# Editing an antibody Fv against a Fibrobacter NADAR domain-containing protein

The target was a NADAR domain-containing protein from Fibrobacter: MPIKVTDKHVFFYHEWLSNFWNAPFEYKGRTFFCNEQAFMWEKAVLFGDKVMEEKILVASTPQEAKRLGRKVTPFDKEKWDSVRYQVMLDINYAKYSQVEDCKNRLLDPEFDGHAFVEASPRDRIWGIGLSVTNPNIDDPANWRGAISLERSSPRFATGWSRKRILRSPTVHFPIFSKQII

The starting Fv, numbered sequentially along each chain, was: VH: EVQLQESGPSLVKPSQTLSLTCSVTGDSITSGVWSWIRKFPGNKLEYMGYIDNKGDTYYHPSLKSRISITRDTSKNQYYLQLNSVTTEDTATYYCASDIKLVWGAGTTVTVSS VL: DIVLTQSPATLSVTPGDSVSLSCRASQSIRNILHWYQQKSHESPRLLIKYANRLASGIPSRFSGSGSGTDFTLSINSVETEDFGMYFCQQDIYFKWTFGGGTKLEIK

Predicted complex (target, then binder):
């Protein structure tokens, strides 16, 4: 499904903005082929699961990396929930700082001031639980799941720019913050 | 709900081995990460090491030559052994669940001749 | 090792005052920073988890903030039972380190 651009948002699903998109990048001294692989590797590292660290590093698909990450032990949901958003932001910073095609698409002037939102009908952790074809998609009040409550906040609903850090756990793109040189 | 209780001697002579037991209730020691921490008389805290759900251990480098952490999963207990103690090992010793951030009540061990 | 530096070393206050305690990490620990209170002859009592989550049973006058390297514990309107030692602790990768503590004492 192509990207849908509204006055306030860029909605995407299964595109170059996805955590599953194949775009190799360096992160913490290693090469990862997608965000999901790096994300699940960080999970294994956080909980000290050395076996899953190694298996995730050699995973060949995002689906395999995700499946392996679900097997990480020991696991504590509260600890993971407390850090996973910043982990994804750090990964996106690395990816979009390095993958020139994705960086150029992200910095397109057409998207300046927009928030990037994953329009996944099924994924209510990273997405909003609505398809890009839903006529009510641009109103955050209609968004569903854990993320939709956060999106009702004025801070979260503000426009997104290439020079700002996105704070949402929805698949958001590197914010070129004051820490970018 | 998770509770930890330290037990062992309150007095140990220099050059001997300090041995402590942590008894865990409300959770299995085959799940999570289980540690030993000590507090010196000056209120300085030292993380001594852990044993994880797989039985693998980590020891602080300053103690690595003297420390051993083991477990008995059938008793849901894990153990600290600290060899060749000196008076500088006088401290309150705590066991803890690293995942749950729960500490035992602590046991004070004095090393004195 | 990740070094945690607490300041000030001592705070002398009157009950009812509001105070802030600082903890700074030598490198980023994300938000994996916990705060404890320890009174004489007691085990540490967990106050705040993950920089800003109030632990169960802790009064709402306690709060935490910060991320990365700079963290703050705040006590709004100090009560007499609040006097004692306060420690920060980092928990990244299960190799805990502790701050040197801040003593909160009655003026």
């Amino acid at each position: 499904m192509p990207i849908k651009v509204t006055d306030k948002h860029v909605f995407f699903y299964h595109e170059w903005l996805s955590n599953f998109w194949n775009a190799p990048f360096e992160y913490k001294g290693r090469t990862f082929f997608c965000n999901e692989q790096a994300f699940m590797w960080e999970k294994a590292v956080l909980f000290g699961d050395k076996v899953m660290e190694e298996k995730i590093l050699v995973a060949s698909t995002p689906q395999e990396a995700k499946r392996l990450g679900r097997k990480v032990t020991p696991f504590d949901k509260e600890k993971w929930d407390s850090v996973r958003y910043q982990v994804m932001l750090d990964i996106n910073y690395a990816k979009y700082s390095q993958v020139e095609d994705c960086k150029n698409r992200l910095l397109d002037p057409e998207f300046d001031g927009h928030a990037f939102v994953e329009a996944s009908p099924r994924d209510r952790i990273w997405g909003i639980g609505l398809s890009v074809t839903n006529p009510n998609i641009d109103d955050p009040a209609n968004w569903r799941g854990a993320i939709s409550l956060e999106r009702s906040s004025p801070r979260f609903a503000t426009g997104w720019s290439r020079k700002r850090i996105l704070r949402s756990p929805t698949v958001h793109f590197p914010i070129f913050s004051k820490q970018i040189i | 709900e998770v509770q930890l209780q330290e037990s062992g001697p309150s007095l140990v002579k220099p050059s001997q081995t300090l041995s402590l037991t942590c008894s865990v209730t409300g959770d299995s020691i085959t799940s999570g990460v289980w540690s030993w921490i000590r507090k010196f008389p000056g209120n300085k805290l030292e993380y001594m090491g852990y044993i994880d759900n797989k039985g693998d251990t980590y020891y602080h480098p300053s103690l690595k030559s003297r420390i051993s952490i083991t477990r008995d999963t059938s008793k849901n207990q894990y153990y600290l052994q600290l060899n060749s103690v000196t008076t500088e090992d006088t401290a309150t010793y705590y066991c803890a669940s690293d995942i749950k951030l729960v500490w035992g009540a602590g046991t004070t061990v004095t090393v004195s001749s | 090792d990740i070094v945690l530096t607490q300041s000030p070393a001592t705070l002398s206050v009157t009950p009812g005052d509001s105070v802030s305690l600082s903890c700074r990490a030598s490198q980023s620990i994300r938000n994996i920073l916990h705060w404890y209170q320890q009174k004489s002859h007691e085990s540490p009592r967990l106050l705040i988890k993950y920089a800003n989550r109030l632990a169960s049973g802790i009064p709402s006058r306690f709060s935490g903030s910060g991320s990365g390297t700079d963290f703050t514990l705040s006590i709004n309107s100090v009560e007499t039972e609040d006097f004692g030692m306060y420690f920060c602790q980092q928990d990244i990768y299960f190799k805990w380190t502790f701050g040197g503590g801040t003593k909160l004492e009655i003026k």

All structures and outcomes here came from computational prediction, and none was measured.

## Heavy CDR-H1 and CDR-H2, and light CDR-L3

Heavy N53L was predicted to impair binding to the target. In the starting design, which served as the first reference, heavy Asn53 in CDR-H2 hydrogen-bonded to target Thr73. Leucine has no polar group to make that bond, which may explain the loss, although the variant could not be placed reliably on the target. The edit was dropped.

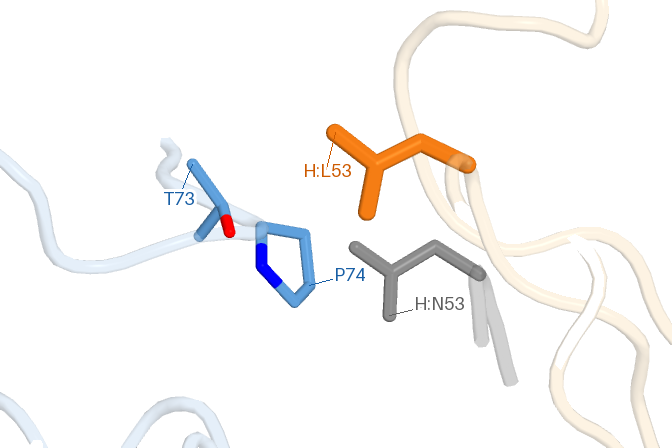
Heavy N53L beside target Thr73 and Pro74, with the old side chain in gray, the new one in orange and target residues in blue. In every panel, a dashed line is a polar contact in that particular model; the text goes by what most predictions agree on, which may be fewer bonds.

After heavy V33A + light Y93H, the predicted affinity was lower. Heavy Val33 in CDR-H1 had rested against target Pro74, and light Tyr93 in CDR-L3 against target Val45 and Leu46. Both replacements offered less nonpolar surface, but the new binding geometry was uncertain and neither edit could be blamed alone. Neither was kept.

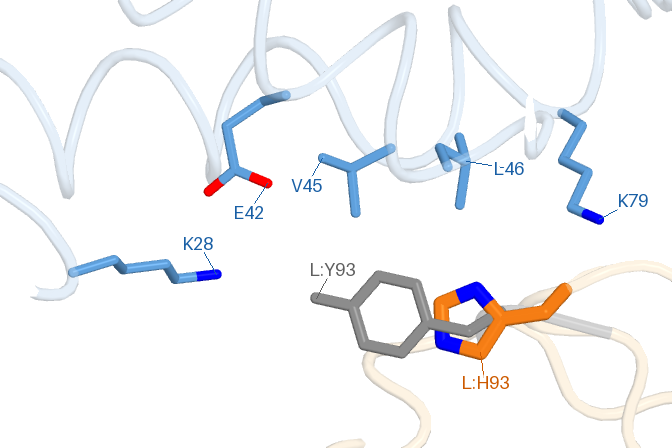
Light Y93H with target Lys28, Glu42, Val45, Leu46 and Lys79.

The computed effect of light Y93D, judged against the reference, was a large reduction in binding. No dependable model of the complex emerged. A short, charged aspartate is costly to bury, so it was probably a poor substitute for a ring lying against target Val45 and Leu46. Tyrosine stayed.

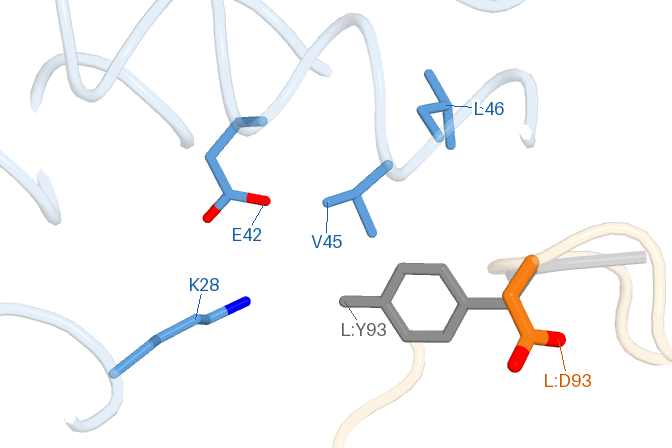
Light Y93D with target Lys28, Glu42, Val45 and Leu46.

In the heavy D52N variant, modelled binding was far stronger than in the reference. The edit replaced a negative carboxylate in CDR-H2 with a neutral amide of similar size. Neither side chain touched the target consistently, so direct contacts did not explain the gain. This variant became the reference.

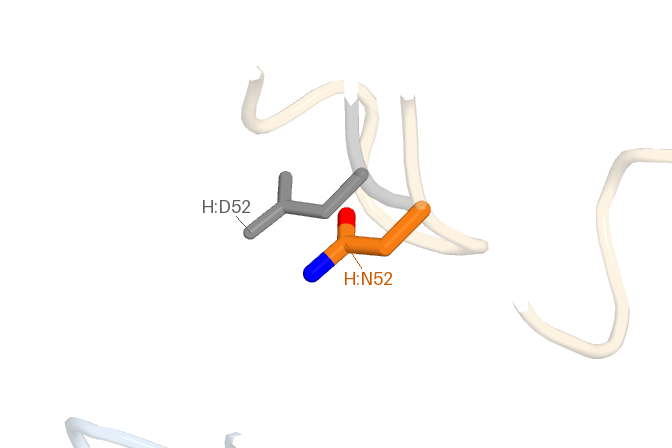
Heavy D52N, with no target residue near enough to be drawn.

## Light CDR-L1 and CDR-L2

The light R30Y change was predicted to help binding. Light Arg30 in CDR-L1 had formed salt bridges with target Glu42 and Asp90, hydrogen-bonded to Tyr27 and leaned on Gln86 and Val87, but it also sat near the like charge of target Lys28. Tyrosine lay across target Val83, Gln86 and Val87 and hydrogen-bonded to Asp90. Elsewhere, heavy Lys54 gained contact with target Thr73, and light Tyr93 with target Leu46. Less repulsion and better nonpolar contact plausibly outweighed the lost salt bridges. The edit joined heavy D52N in the reference.

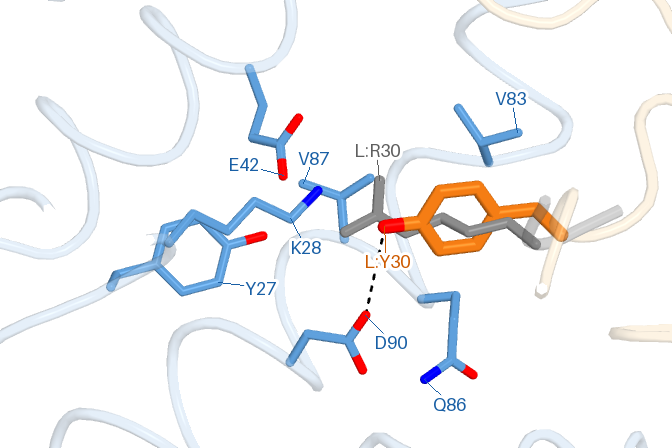
Light R30Y with target Tyr27, Lys28, Glu42, Val83, Gln86, Val87 and Asp90.

Variant light K49L + Y50H behaved as a compromised binder in the prediction. Light Lys49, a framework residue, had formed a salt bridge with target Glu78, which leucine only grazed. In CDR-L2, light His50 kept the tyrosine's contacts with target Glu78 and Ser82 but lost the contact with Lys79 and the hydrogen bond to Asp76. Light Tyr30 also lost its bond to target Asp90. Either edit could have been responsible, and both were discarded.

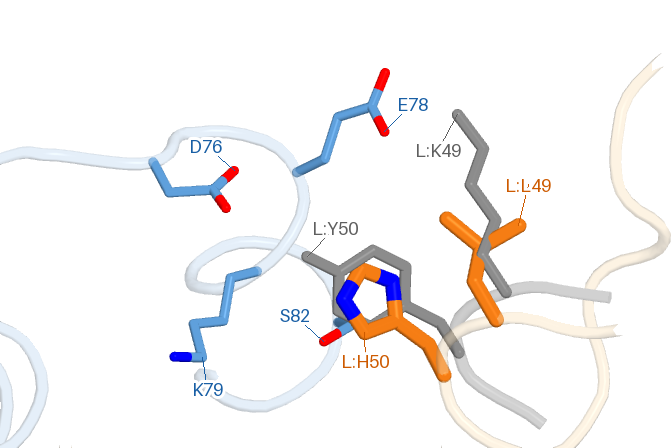
Light K49L + Y50H with target Asp76, Glu78, Lys79 and Ser82.

Light N31S was a probable wash for predicted binding. Light Asn31 in CDR-L1 had hydrogen-bonded to the backbone of target Ser82, whereas the shorter serine scarcely reached that residue. The bond apparently contributed little, and the reference stood.

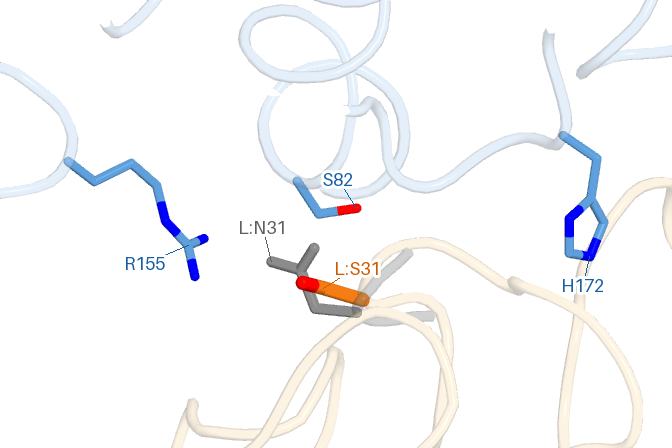
Light N31S with target Ser82, Arg155 and His172.

After light Y50E, the expected affinity was far lower. Light Tyr50 had hydrogen-bonded to target Asp76 and covered Glu78, Lys79 and Ser82, residues that glutamate merely brushed. Light Asn31 also lost its bond to target Ser82, and light Lys49 its packing against target Glu78. Removing the ring while placing a negative charge near the target's acidic side chains probably accounted for the damage. The edit was rejected.

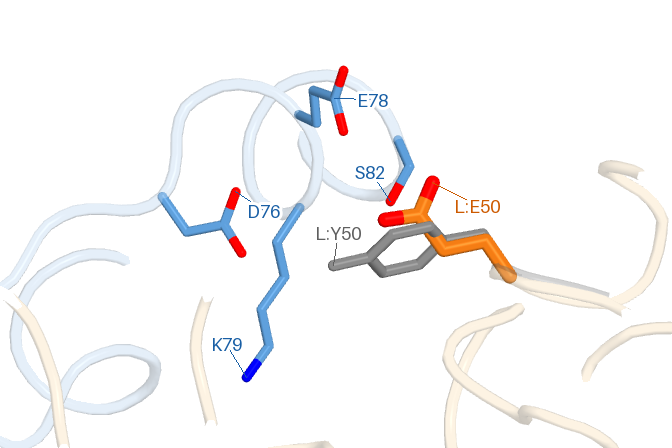
Light Y50E with target Asp76, Glu78, Lys79 and Ser82.

The modelled effect of light I32Q, compared with the reference, was neutral. Light Ile32 in CDR-L1 had nestled against target Lys79 and Val83. Glutamine still met Val83 and hydrogen-bonded to Lys79 and Ser82, while light Phe94 gained contact with target Lys79. The new bonds may only have repaid the cost of stripping water from an amide. Isoleucine was retained.

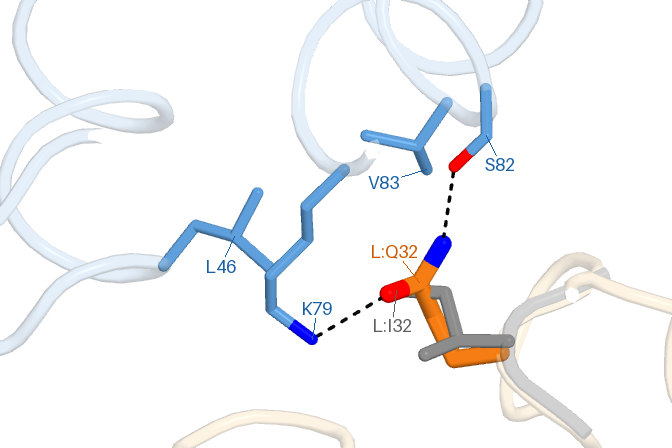
Light I32Q with target Leu46, Lys79, Ser82 and Val83.

## Contacts around target Leu46, Thr73 and Glu78

In the light Y93F variant, computed binding was weaker than in the reference. Phenylalanine met target Val45 and Leu46 just as tyrosine had, so the contacts left the loss unexplained. The comparison suggested a role for the hydroxyl, the only difference between the side chains, and tyrosine was kept.

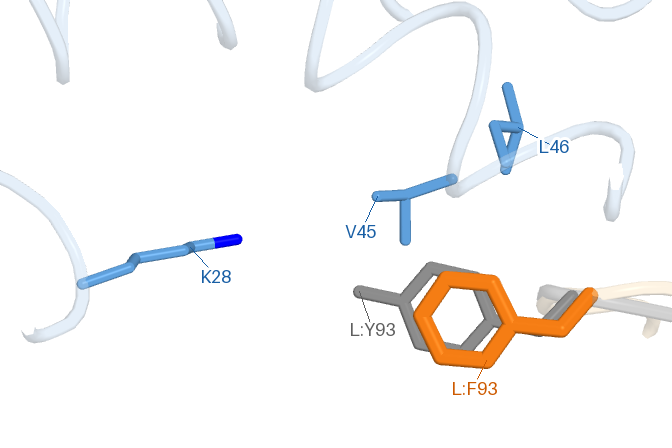
Light Y93F with target Lys28, Val45 and Leu46.

The heavy N53E change was neutral for predicted binding. Like asparagine in the reference, glutamate hydrogen-bonded to target Thr73 and rested on Pro74. Together with the earlier leucine result, this suggested that hydrogen bonding mattered more here than exact length or charge. The edit was not carried forward.

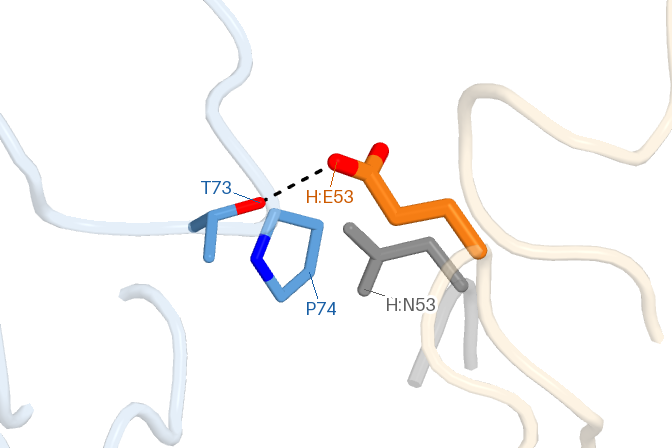
Heavy N53E with target Thr73 and Pro74.

Variant light K49R + R53H was modelled as a binder equivalent to the reference. Light Arg49 preserved the lysine's packing and salt bridge with target Glu78. In CDR-L2, light His53 gave up the arginine's packing and salt bridge with that same residue and made no lasting contact. One positive partner for target Glu78 may therefore have sufficed, though the edits could also have offset each other. Neither was adopted.

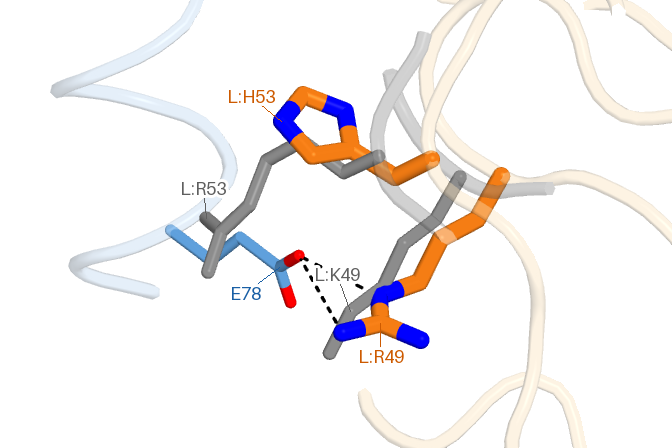
Light K49R + R53H with target Glu78.

## Light CDR-L3 and the surrounding loops

Light I92L + W96S brought a predicted improvement in binding. Light Ile92 had only skimmed target Leu46, whereas light Leu92 hydrogen-bonded through its backbone to target Lys79. Light position 96, also in CDR-L3, made no consistent target contact before or after. Meanwhile, light Tyr30 lost its hydrogen bond to target Asp90, and light Asp91 its salt bridge with target Lys79. The loop may have settled differently, but neither edit could be credited alone. Both entered the reference.

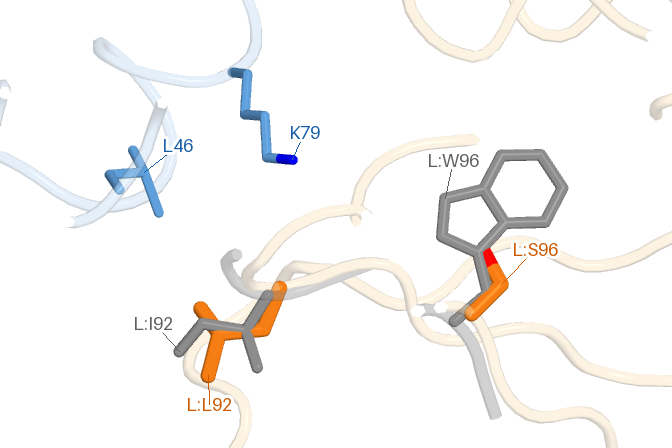
Light I92L + W96S with target Leu46 and Lys79.

After light Y30M, the computed affinity was about the same. Methionine kept the contact with target Val83 but not those with Gln86 and Val87. This suggested that the earlier gain over arginine came from having an uncharged side chain that reached Val83, with no strict need for a ring. Tyrosine remained.

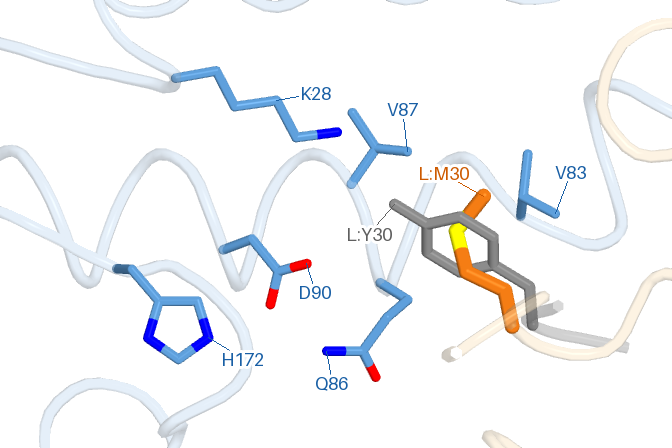
Light Y30M with target Lys28, Val83, Gln86, Val87 and Asp90.

The predicted effect of heavy N53H, judged against the reference, was neutral. Histidine preserved the hydrogen bond to target Thr73 and the contact with Pro74, and also pressed against Thr73. However, heavy Val33 lost contact with target Pro74, and heavy Lys54 lost both its salt bridge with target Asp49 and its bond to the Thr73 backbone. The result again fitted a preference for hydrogen bonding at heavy position 53. The reference was unchanged.

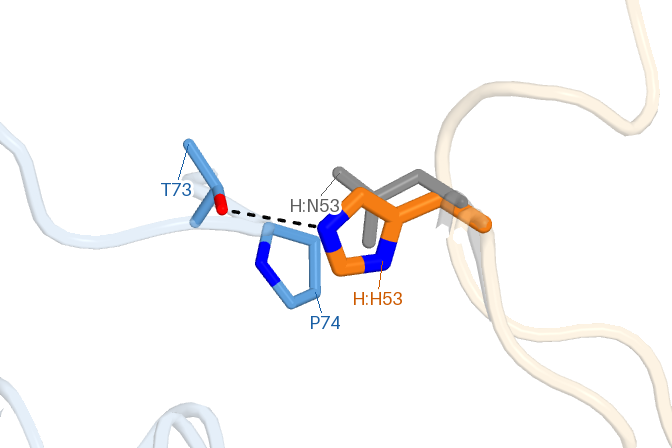
Heavy N53H with target Thr73 and Pro74.

In the light N31D + F94L variant, binding was expected to be weaker than in the reference. Light position 31 made only glancing contact with target Ser82 before and after. Light Phe94 had spanned target Phe47 and Lys79, but leucine reached only Phe47. Hydrogen bonds returned from light Tyr30 to target Asp90 and from light Tyr50 to target Asp76, and light Leu92 met target Leu46, yet these gains did not compensate. The missing ring, the added charge or both may have been responsible, and the pair was dropped.

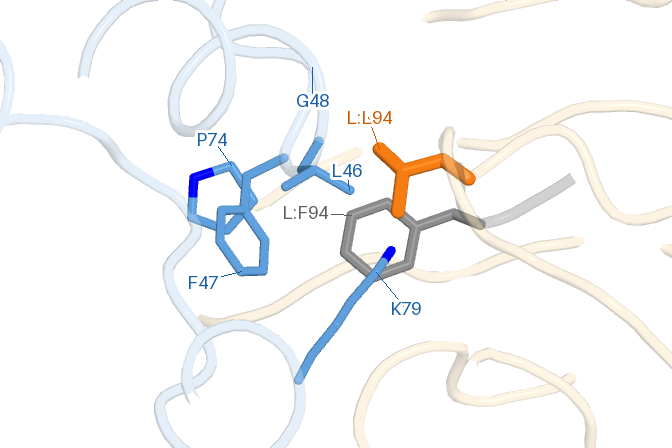
Light F94L with target Leu46, Phe47, Gly48, Pro74 and Lys79.

The light R53Q + D91N change was neutral for modelled binding. Light Gln53 made only faint contact with target Glu78, where arginine had formed a salt bridge. Light Asn91 kept the hydrogen bond from its backbone to target Lys79. Light Tyr50 regained its bond to target Asp76 and light Leu92 met target Leu46, while heavy Lys54 lost its bond to the backbone of target Thr73. The two charges seemed dispensable when removed together, and the reference stood.

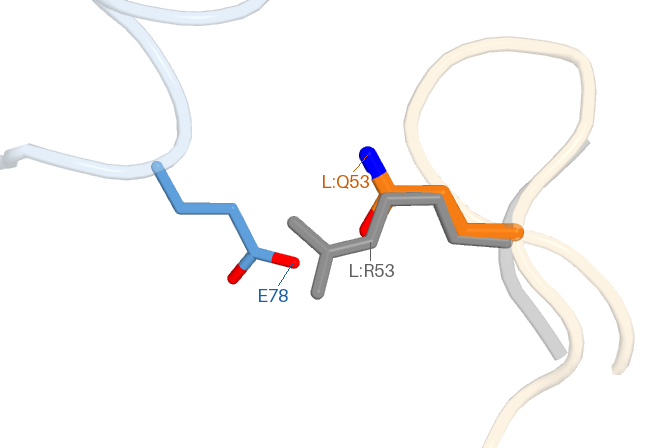
Light R53Q with target Glu78.

## The interface as a whole

The best design carried heavy D52N and light R30Y + I92L + W96S. It was predicted to bind far better than the starting design, and its interface was modelled with confidence.

Its sequence was: VH: EVQLQESGPSLVKPSQTLSLTCSVTGDSITSGVWSWIRKFPGNKLEYMGYINNKGDTYYHPSLKSRISITRDTSKNQYYLQLNSVTTEDTATYYCASDIKLVWGAGTTVTVSS VL: DIVLTQSPATLSVTPGDSVSLSCRASQSIYNILHWYQQKSHESPRLLIKYANRLASGIPSRFSGSGSGTDFTLSINSVETEDFGMYFCQQDLYFKSTFGGGTKLEIK

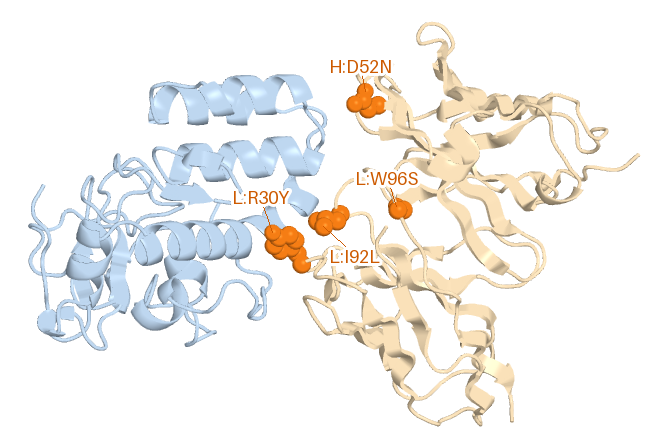
The final complex, with the target in pale blue, the binder in pale orange and side chains that differ from the start as orange spheres.

The predictions favored an interface carried largely by light-chain aromatic residues: Tyr50 against target Glu78, Lys79 and Ser82, and Tyr93, hydroxyl included, against target Val45 and Leu46. Light Phe94 against target Phe47 and a positive residue at light position 49 facing target Glu78 also appeared useful, though that evidence came from paired edits. Light position 30 did well with an uncharged side chain reaching target Val83, either tyrosine or methionine, and light Leu92 and Ser96 were favored as a pair.

On the heavy chain, the predictions favored asparagine over aspartate at position 52, and a side chain at position 53 able to hydrogen-bond to target Thr73, such as asparagine, glutamate or histidine. They disfavored leucine at heavy position 53 and, most strongly, acidic replacements for light Tyr50 and Tyr93.